# An antibody Fv against a Katanobacteria ester cyclase

The site on this ester cyclase from Katanobacteria posed a problem of mixed chemistry. Acidic and basic side chains lay close together across its helices and loops, interspersed with prolines, glycines and a few aromatic rings. An antibody Fv had to cover the nonpolar patches while finding partners for the polar groups it shielded from water.

Target sequence: MEPEKLKGIIRSYIEAINKNDPRALDGFFAPNLRTHTLPTGYPRGTEGLKTLISTYQKAFTNFKLKVDDIITEGDTVVVLWSATGKHTDDFMGARATGSALSIAGCSVYKISRDGKITDHWNFINQLDVLKQLGVDVEELQRMPAFA

Starting Fv: VH: EVQLQESGPSLVKPSQTLSLTCSVTGDSVTSDYWSWIRKFPGNKLEYMGYIDYDEETYYHPSLKSRISITRDTSKNQYYLQLNSVTTEDTATYYCASVNKYVWGAGTTVTVSS VL: DIVLTQSPATLSVTPGDSVSLSCRASQSGGMHVHWYQQKSHESPRLLIKYDKYLESGIPSRFSGSGSGTDFTLSINSVETEDFGMYFCQQLYMYPWTFGGGTKLEIK

Co-folded model of the target and the binder:
């Protein structure tokens, strides 16, 4: 598939995320989507990815992803993105703080010949997210799960 | 349209193995997570576990020593085995799709002497 | 384990009444709940995903909301076909759990 078509598919997917409705993501995924970086305990596949995205959409008012760059190699698409929002509901154990969130991350996709996402990786500095939300990083590092 | 149907015995003796089959139509058993859920007398629901499209499984911690979920792609079916049953395992058993939220009609299994 | 506590256990109403069913989570983490209806001798039917998104074919008298640990299913002007069991479900953390259910019955 041509690189510009691959990029177009992923730009459309990112715009669907920005609709702040997990149902807007329907139709982008292969039936057996492989999810490689979802937190432990999430469903794998489409439901797990939609759950992760909806968690951000719920926790942050005006949650919005911006595409900073898109790179392709073969059927693989890499997106460098930034995200903003206001912390207005609980997120990953942190109660709503009213704080602004401003972060950057990287997502990796594989795309099938029929234009469906077949694989997903997401990489984000979670400690920076928690620090921006006022979680004491030093206290978190002393917890048994992190020792 | 995805449809699921449970089949198996309605009566099982204590200490035996409960074996149930879920037949899937309208979708491939390799295209979703496929789960078993049971409803006890008194209407309490328990999520027992699932099998994914790579045949990796997750089991409720309380059942982990006695449960097995497997599948057969050629028959488009997946299966529950629950070993060493007691009367506390009396329930209606459902198969369900995780991603599509579709449930079978359920099959009632009584564990009794 | 995330425990979902539904209240009340039973709700007796007259058709035309408006009602709210509660689902409370034992811990918060930005979780969502999904809502099911189960009528006698039927399989559970999904009503609402992700707290508030109504499934196709579900009447608009159903609505949902949720924040923190508190989630609500509302039925505006209950109809006779609405009587039955209602369950909330979380898929946020293993083991995935259901609430204990609320029975909606005719007064």
């Amino acid at each position: 598939m041509e690189p510009e078509k691959l990029k177009g598919i992923i730009r459309s997917y990112i715009e669907a995320i920005n609709k702040n409705d997990p149902r807007a993501l329907d139709g982008f995924f292969a039936p057996n989507l492989r999810t490689h970086t979802l937190p432990t305990g999430y469903p794998r596949g489409t439901e797990g990815l939609k759950t992760l995205i909806s968690t951000y959409q719920k926790a942050f008012t005006n949650f919005k992803l911006k595409v900073d760059d898109i790179i392709t190699e073969g059927d693989t698409v890499v997106v460098l993105w930034s995200a903003t929002g206001k912390h207005t509901d609980d997120f990953m154990g942190a109660r709503a703080t009213g704080s602004a969130l401003s972060i950057a991350g990287c997502s990796v996709y594989k795309i099938s010949r029929d234009g469906k996402i077949t694989d997903h990786w997401n990489f984000i500095n979670q400690l920076d997210v928690l620090k921006q939300l006022g979680v004491d990083v030093e206290e978190l590092q002393r917890m048994p799960a992190f020792a | 349209e995805v449809q699921l149907q449970e089949s198996g015995p309605s009566l099982v003796k204590p200490s035996q193995t409960l074996s149930l089959t879920c037949s899937v139509t309208g979708d491939s058993v390799t295209s979703d997570y496929w789960s078993w859920i049971r409803k006890f007398p008194g209407n309490k629901l328990e999520y027992m576990g699932y099998i994914d499209y790579d045949e990796e499984t997750y089991y409720h911690p309380s059942l982990k020593s006695r449960i097995s979920i497997t599948r057969d792609t050629s028959k488009n079916q997946y299966y529950l085995q629950l070993n060493s049953v007691t009367t506390e395992d009396t329930a209606t058993y459902y198969c369900a799709s995780v991603n599509k939220y579709v449930w079978g009609a359920g099959t009632t299994v009584t564990v009794s002497s | 384990d995330i425990v979902l506590t539904q209240s009340p256990a039973t709700l007796s109403v007259t058709p035309g009444d408006s009602v709210s069913l509660s689902c409370r989570a034992s811990q918060s983490g930005g979780m969502h709940v999904h809502w099911y209806q189960q009528k006698s001798h039927e399989s559970p039917r999904l009503l609402i995903k992700y707290d508030k998104y109504l499934e196709s074919g579900i009447p608009s008298r159903f609505s949902g909301s949720g924040s923190g640990t508190d989630f609500t299913l509302s039925i505006n002007s209950v109809e006779t076909e609405d009587f039955g069991m209602y369950f909330c479900q979380q898929l946020y953390m293993y083991p995935w759990t259901f609430g204990g259910g609320t029975k909606l019955e005719i007064k």

Nothing here was measured: the structures were computed, and each mutation's effect was judged from how a prediction rated the interface. Residues are numbered sequentially along each chain, without an antibody numbering scheme.

## The central helix and the heavy-chain edge

Trial 1 made light-chain Y50V in CDR-L2. The tyrosine had rested against the target's Pro22, Lys50 and Ser54 and hydrogen-bonded to its Glu47. The variant ranked far worse than the starting design, and no reliable binding arrangement emerged. Valine probably fell short because it could neither span that surface nor offer a hydroxyl to the carboxylate.

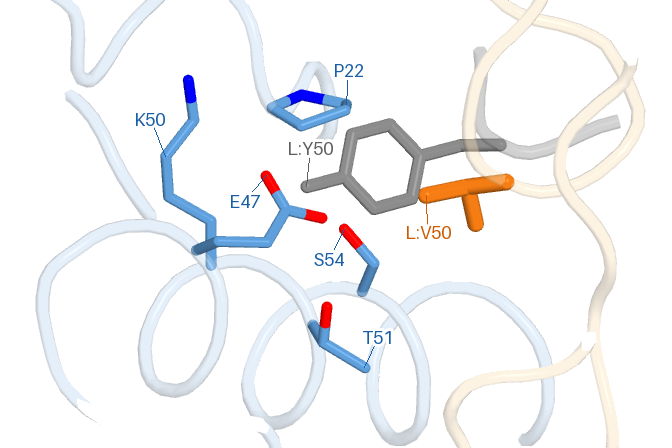
Light-chain Y50V, with the old side chain gray, the new one orange, and the target's Pro22, Glu47, Lys50, Thr51 and Ser54 blue. In every panel, a dashed line is a polar contact in that particular model; the discussion ignores those that don't recur across predictions.

Trial 2 paired heavy-chain S31N and Y53V. Ser31 had only grazed the target's Pro31 and Asn32, while Tyr53 had lain against Asn32 and hydrogen-bonded to the target's Leu33 backbone. The pair ranked better and became the running best. Asn31 now sat against Pro31, and Val53 made slight contact with the target's Asn32 and Arg34. Light-chain Lys49 gained a salt bridge to target Glu47, while heavy-chain Asp52 lost its bridge to target Arg44. The Fv may have settled differently, but this trial could not apportion the credit.

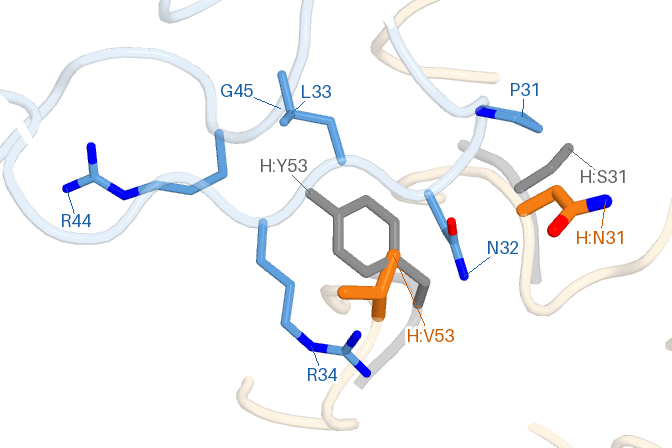
Heavy-chain S31N and Y53V beside the target's Pro31, Asn32, Leu33, Arg34 and Arg44.

## The light-chain loops

In trial 3, light-chain Y92G removed a CDR-L3 ring that had leaned on the target's Tyr42. The ranking was essentially unchanged, so the running best stood. Glycine scarcely reached the target's Gly41 and Tyr42, while light-chain Tyr50 picked up packing against target Ser54. Either the ring contributed little or that adjustment compensated for it.

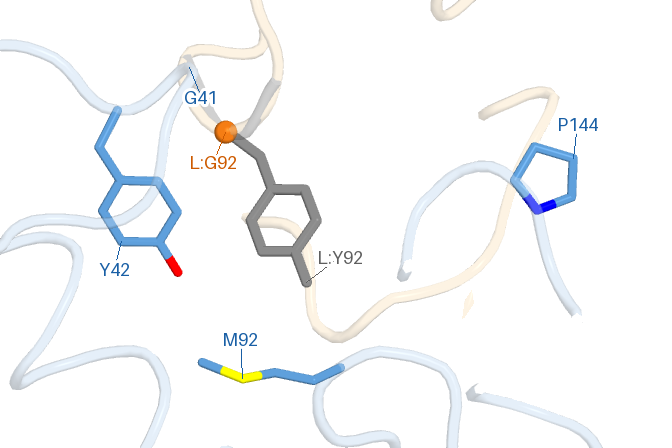
Light-chain Y92G near the target's Gly41, Tyr42, Met92 and Pro144.

Trial 4 tested light-chain H32P in CDR-L1. The histidine had hydrogen-bonded to the side chain and backbone of the target's Ser54 and packed against Ser54 and Lys58. This variant ranked about level and was set aside. Proline only brushed the helix, but light-chain Tyr50 and Tyr92 gained contact with target Ser54 and Thr55, respectively, and heavy-chain Tyr33 bonded to the target's Gly45 backbone. The histidine's hydrogen bonds appeared replaceable.

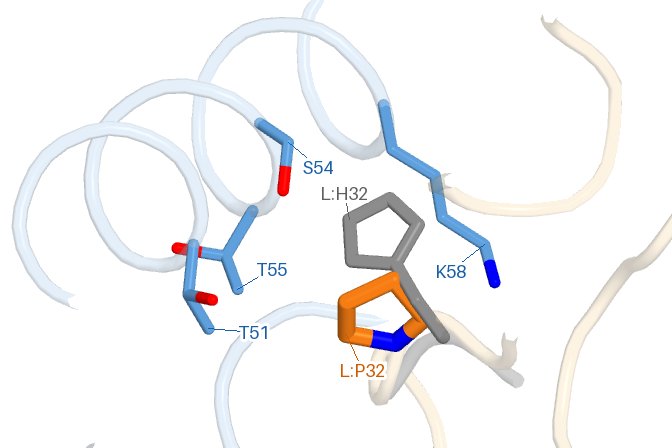
Light-chain H32P facing the target's Thr51, Ser54, Thr55 and Lys58.

Trial 5 introduced light-chain Y53F, where the tyrosine had covered the target's Asp21, Pro22 and Arg23. It ranked better and was carried forward as the running best. Phenylalanine covered the same residues, light-chain Leu54 gained a backbone hydrogen bond to Arg23, and light-chain Tyr50 packed on target Ser54, although a few contacts elsewhere were lost. The hydroxyl had had no target partner in the preceding design, so removing it plausibly saved the cost of stripping away its water.

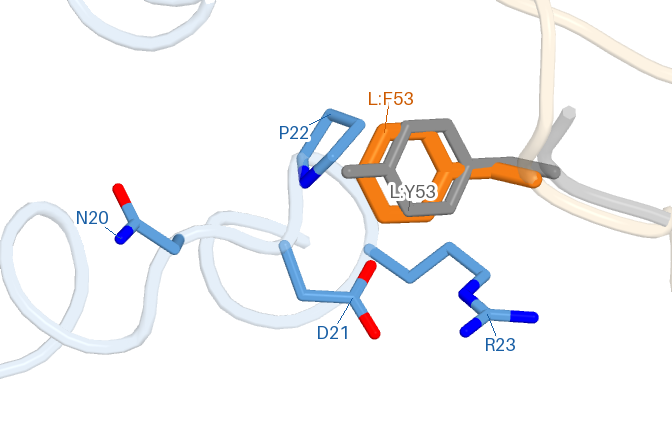
Light-chain Y53F over the target's Asn20, Asp21, Pro22 and Arg23.

## The charged residues of the helical face

Trial 6 combined heavy-chain N99F with light-chain D51V. Asn99, in CDR-H3, had hydrogen-bonded to the backbone of the target's Thr46 and Glu47 and packed on the latter; Asp51 had formed a salt bridge with target Lys58. The result ranked far worse, without a dependable model of the complex. Both mutations put nonpolar side chains opposite polar groups, and either could have done the damage.

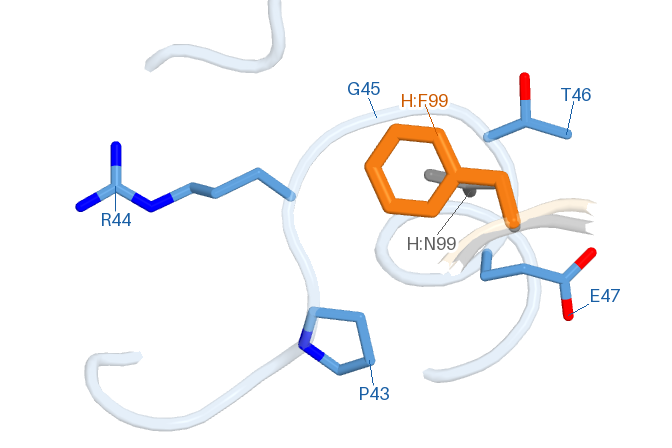
Heavy-chain N99F, laid onto the earlier design's pose, near target residues Pro43 through Glu47.

Trial 7 brought together heavy-chain V53I and light-chain Y50R and F53L. Val53 had touched the target's Asn32, and Phe53 its Asp21, Pro22 and Arg23. Tyr50 had spanned target Pro22, Lys50, Thr51 and Ser54 while bonding to Glu47's side chain and backbone. The variant ranked far worse, and its placement on the target was uncertain. Losing Tyr50 was the likeliest cause, given trial 1, especially with a positive charge arriving beside target Lys50, but the other mutations could have contributed.

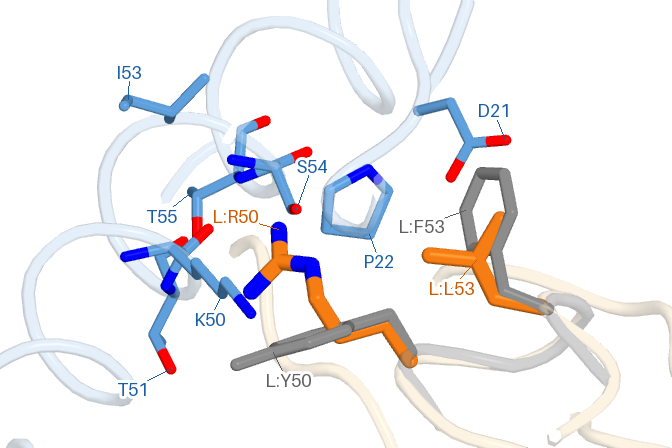
Light-chain Y50R and F53L, superimposed on the earlier design's pose, with target residues including Asp21, Pro22, Lys50 and Ser54.

## The loop around target Pro43 and the light-chain rim

Trial 8 made light-chain L54I and L91F. Leu54 had bonded through its backbone to the target's Arg23, and Leu91 had packed against target Pro43. The ranking hardly moved, and neither mutation was kept. Both replacements preserved those contacts, as might be expected when one ran through the main chain and the other apparently needed only a nonpolar surface.

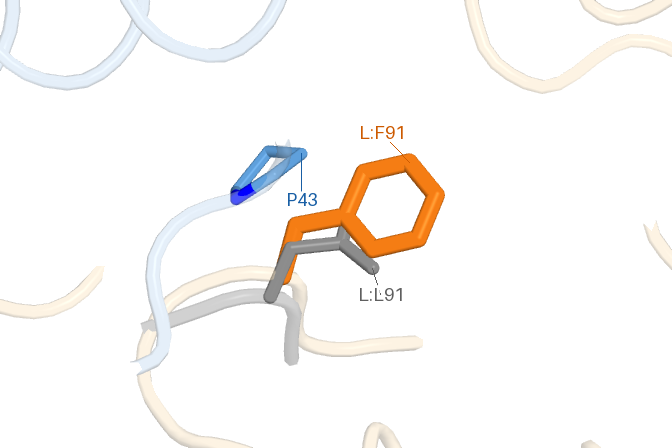
Light-chain L91F beside the target's Pro43.

Trial 9 changed CDR-L3 with light-chain Y92R and Y94P. Tyr92 had packed on the target's Tyr42, and Tyr94 had just reached its Gly41. Together they ranked far worse. Yet Arg92 both packed on Tyr42 and hydrogen-bonded to it, Pro94 met Gly41, and heavy-chain Asp52 and Glu56 gained salt bridges to target Arg44. Light-chain Gly29 lost a backbone bond to target Gly93, but the contacts offered no convincing explanation for so large a fall.

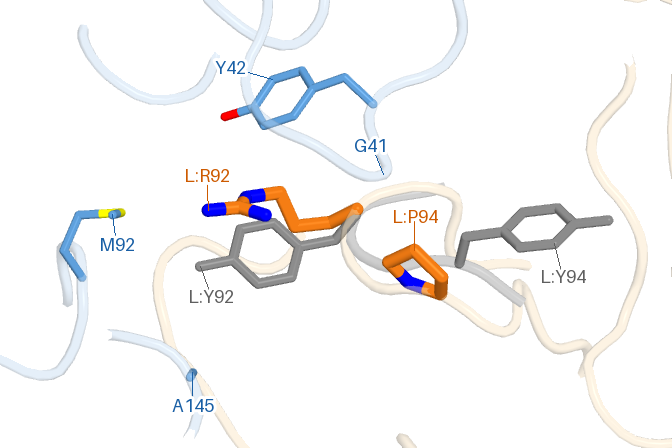
Light-chain Y92R and Y94P near the target's Gly41, Tyr42, Met92 and Ala145.

In trial 10, light-chain S28Q accompanied light-chain Y50K. Ser28 had skimmed the target's Gly93 and Pro144, while Tyr50 had lain along the central helix, bonded to target Glu47. This design ranked far worse and could not be positioned with confidence. Lysine could in principle have paired with Glu47, but it lacked the ring's flat face, which probably mattered more than the peripheral, though unisolated, change at position 28.

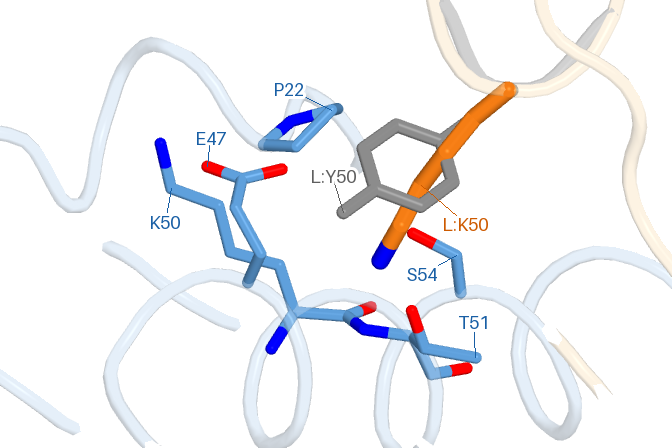
Light-chain Y50K, overlaid on the earlier design's pose, among the target's Pro22, Glu47, Lys50, Thr51 and Ser54.

Trial 11 tested light-chain M31I, at a residue whose backbone had hydrogen-bonded to the target's Lys58. It ranked worse than the running best. Isoleucine kept that bond, but light-chain Gly29 switched its backbone partner from target Gly93 to Met92, and light-chain Trp96 gained packing on target Tyr42. Branching close to the main chain may have nudged CDR-L1 into a less favorable shape.

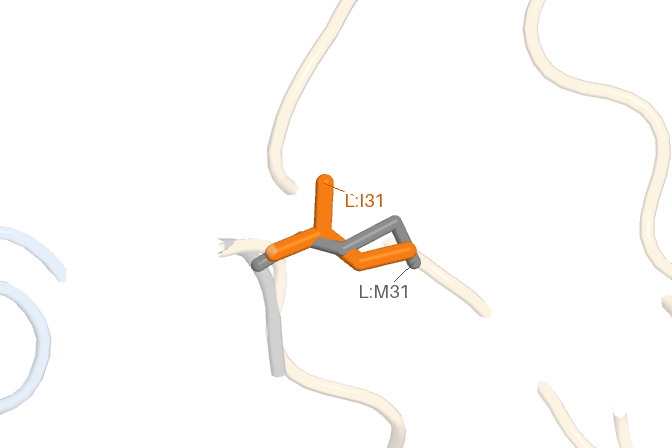
Light-chain M31I, with no target residue near enough to be drawn.

Trial 12 combined light-chain H32P and M93R. His32 had bonded to the backbone of the target's Ser54 and Thr55 and packed on Ser54 and Lys58; Met93 had rested on target Pro144. There was no appreciable change in rank, and the running best remained. Both new residues touched the target only lightly, while light-chain Tyr92 and Tyr94 gained contact with target Thr55 and Gly41, respectively. As in trial 4, neighbors seemed to compensate.

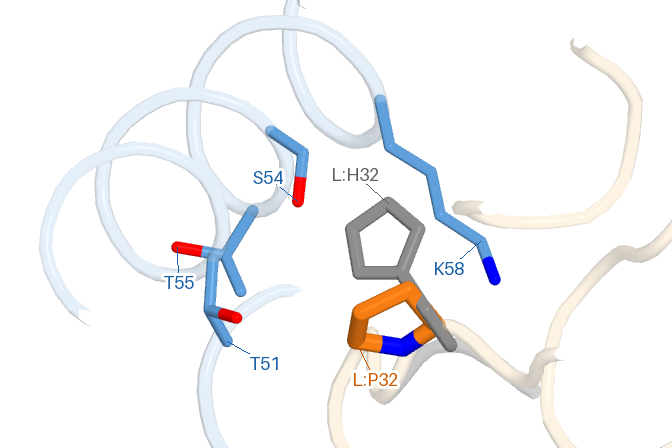
Light-chain H32P alongside the target's Thr51, Ser54, Thr55 and Lys58.

Trial 13 made light-chain G30L and L54A. Gly30 had sat loosely beside the target's Thr55, Asp90, Phe91 and Met92, and Leu54 had held its backbone bond to target Arg23. The pair ranked worse. Leu30 did pack against Thr55, Phe91 and Met92, but light-chain Gly29 lost its bond to target Gly93, and Ala54 no longer bonded to Arg23. The added nonpolar contact apparently did not repay those main-chain losses, though neither mutation could be singled out.

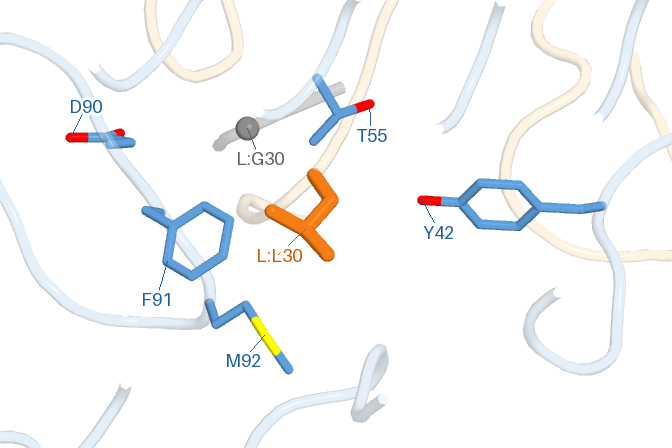
Light-chain G30L among the target's Tyr42, Thr55, Asp90, Phe91 and Met92.

## Where the heavy and light chains met the target together

Trial 14 introduced heavy-chain D32G and Y101S with light-chain Y50Q. Asp32 had been in marginal contact with the target's Pro31. Tyr101 had packed on target Glu47, and both it and the helix-covering Tyr50 had hydrogen-bonded to that glutamate. The combination ranked far worse, leaving no trustworthy docked structure. Removing both tyrosines probably deprived Glu47 of its partners, although the individual costs were unresolved.

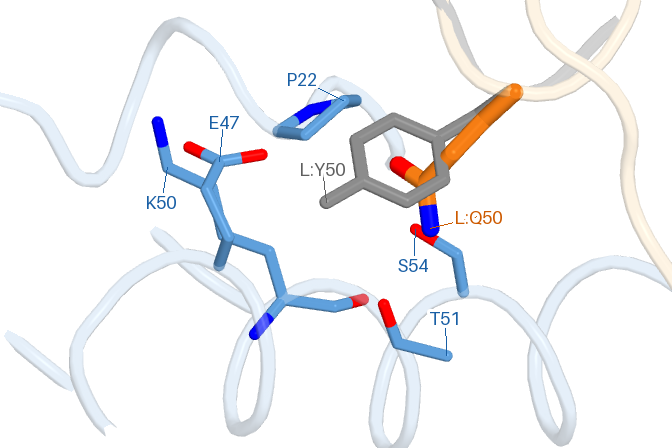
Light-chain Y50Q, placed on the earlier design's pose, by the target's Pro22, Glu47, Lys50, Thr51 and Ser54.

Trial 15 joined heavy-chain Y50L to light-chain H32P and Y94F. Heavy-chain Tyr50 had grazed the target's Tyr42 and Arg44, light-chain Tyr94 had grazed its Gly41, and His32 had bonded to the target's Ser54 and Thr55 backbone. This set ranked better and became the running best. Leu50 and Phe94 both packed on target Pro43, and Pro32 on target Thr51. Heavy-chain Asp52 and Asp54 gained salt bridges to target Arg44, and heavy-chain Tyr58 met Gly41, while heavy-chain Asn99 let go of target Thr46 and Glu47. H32P alone had been neutral earlier, so closer nonpolar packing around Pro43 was a plausible explanation, but the mutations may have acted jointly.

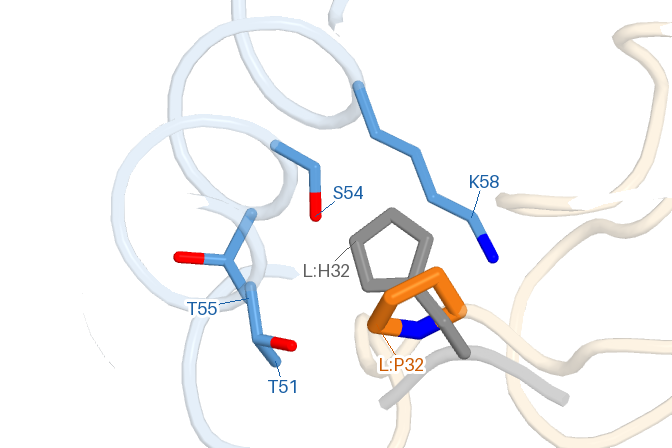
Light-chain H32P with the target's Thr51, Ser54, Thr55 and Lys58.

Trial 16 made heavy-chain N31S, restoring the original residue where asparagine had packed on the target's Pro31. It ranked about the same, and Asn31 stayed. Serine made only glancing contact with Pro31, so that packing seemed to matter little. This suggested that heavy-chain Y53V had supplied most of trial 2's gain, although the background had since changed.

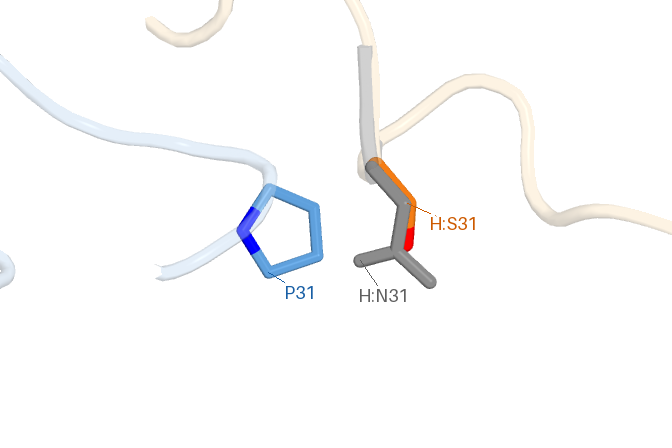
Heavy-chain N31S next to the target's Pro31.

## The whole interface

The best design was that of trial 15, carrying heavy-chain S31N, Y50L and Y53V and light-chain H32P, Y53F and Y94F. It ranked far better than the start, with a confidently predicted interface.

Final Fv: VH: EVQLQESGPSLVKPSQTLSLTCSVTGDSVTNDYWSWIRKFPGNKLEYMGLIDVDEETYYHPSLKSRISITRDTSKNQYYLQLNSVTTEDTATYYCASVNKYVWGAGTTVTVSS VL: DIVLTQSPATLSVTPGDSVSLSCRASQSGGMPVHWYQQKSHESPRLLIKYDKFLESGIPSRFSGSGSGTDFTLSINSVETEDFGMYFCQQLYMFPWTFGGGTKLEIK

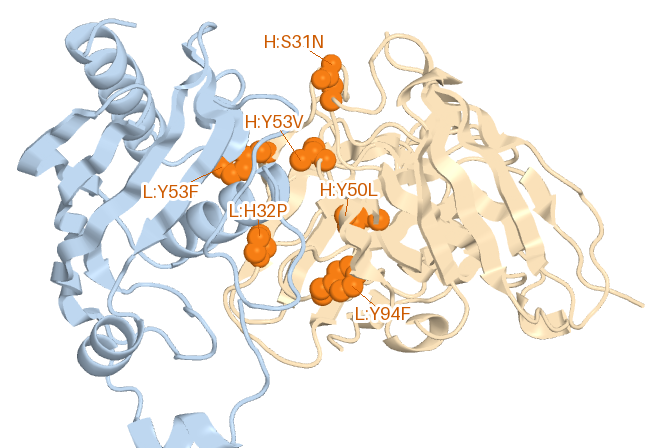
The final complex, with the target pale blue, the Fv pale orange and side chains that differ from the start as orange spheres.

The predictions favored, above all, tyrosine at light-chain position 50, its ring across the target's Pro22, Lys50 and Ser54 and its hydroxyl at Glu47. Every variant that replaced it ranked far worse, though only valine was tested alone. Phenylalanine was preferred to tyrosine at light-chain 53, over target Pro22. The best model also surrounded target Pro43 with heavy-chain Leu50 and light-chain Phe94, and used a small nonpolar valine at heavy-chain 53.

The target's charges were met in that model by heavy-chain Tyr101 at Glu47, heavy-chain Asp52 and Asp54 at Arg44, and light-chain Asp51 at Lys58, though none of these was tested in isolation. Light-chain 32 and heavy-chain 31 tolerated the alternatives tried. The predictions argued against isoleucine at light-chain 31, against the Y92R and Y94P pairing in CDR-L3, and against trading the backbone hydrogen bonds of light-chain Gly29 and Leu54 for extra bulk at the rim.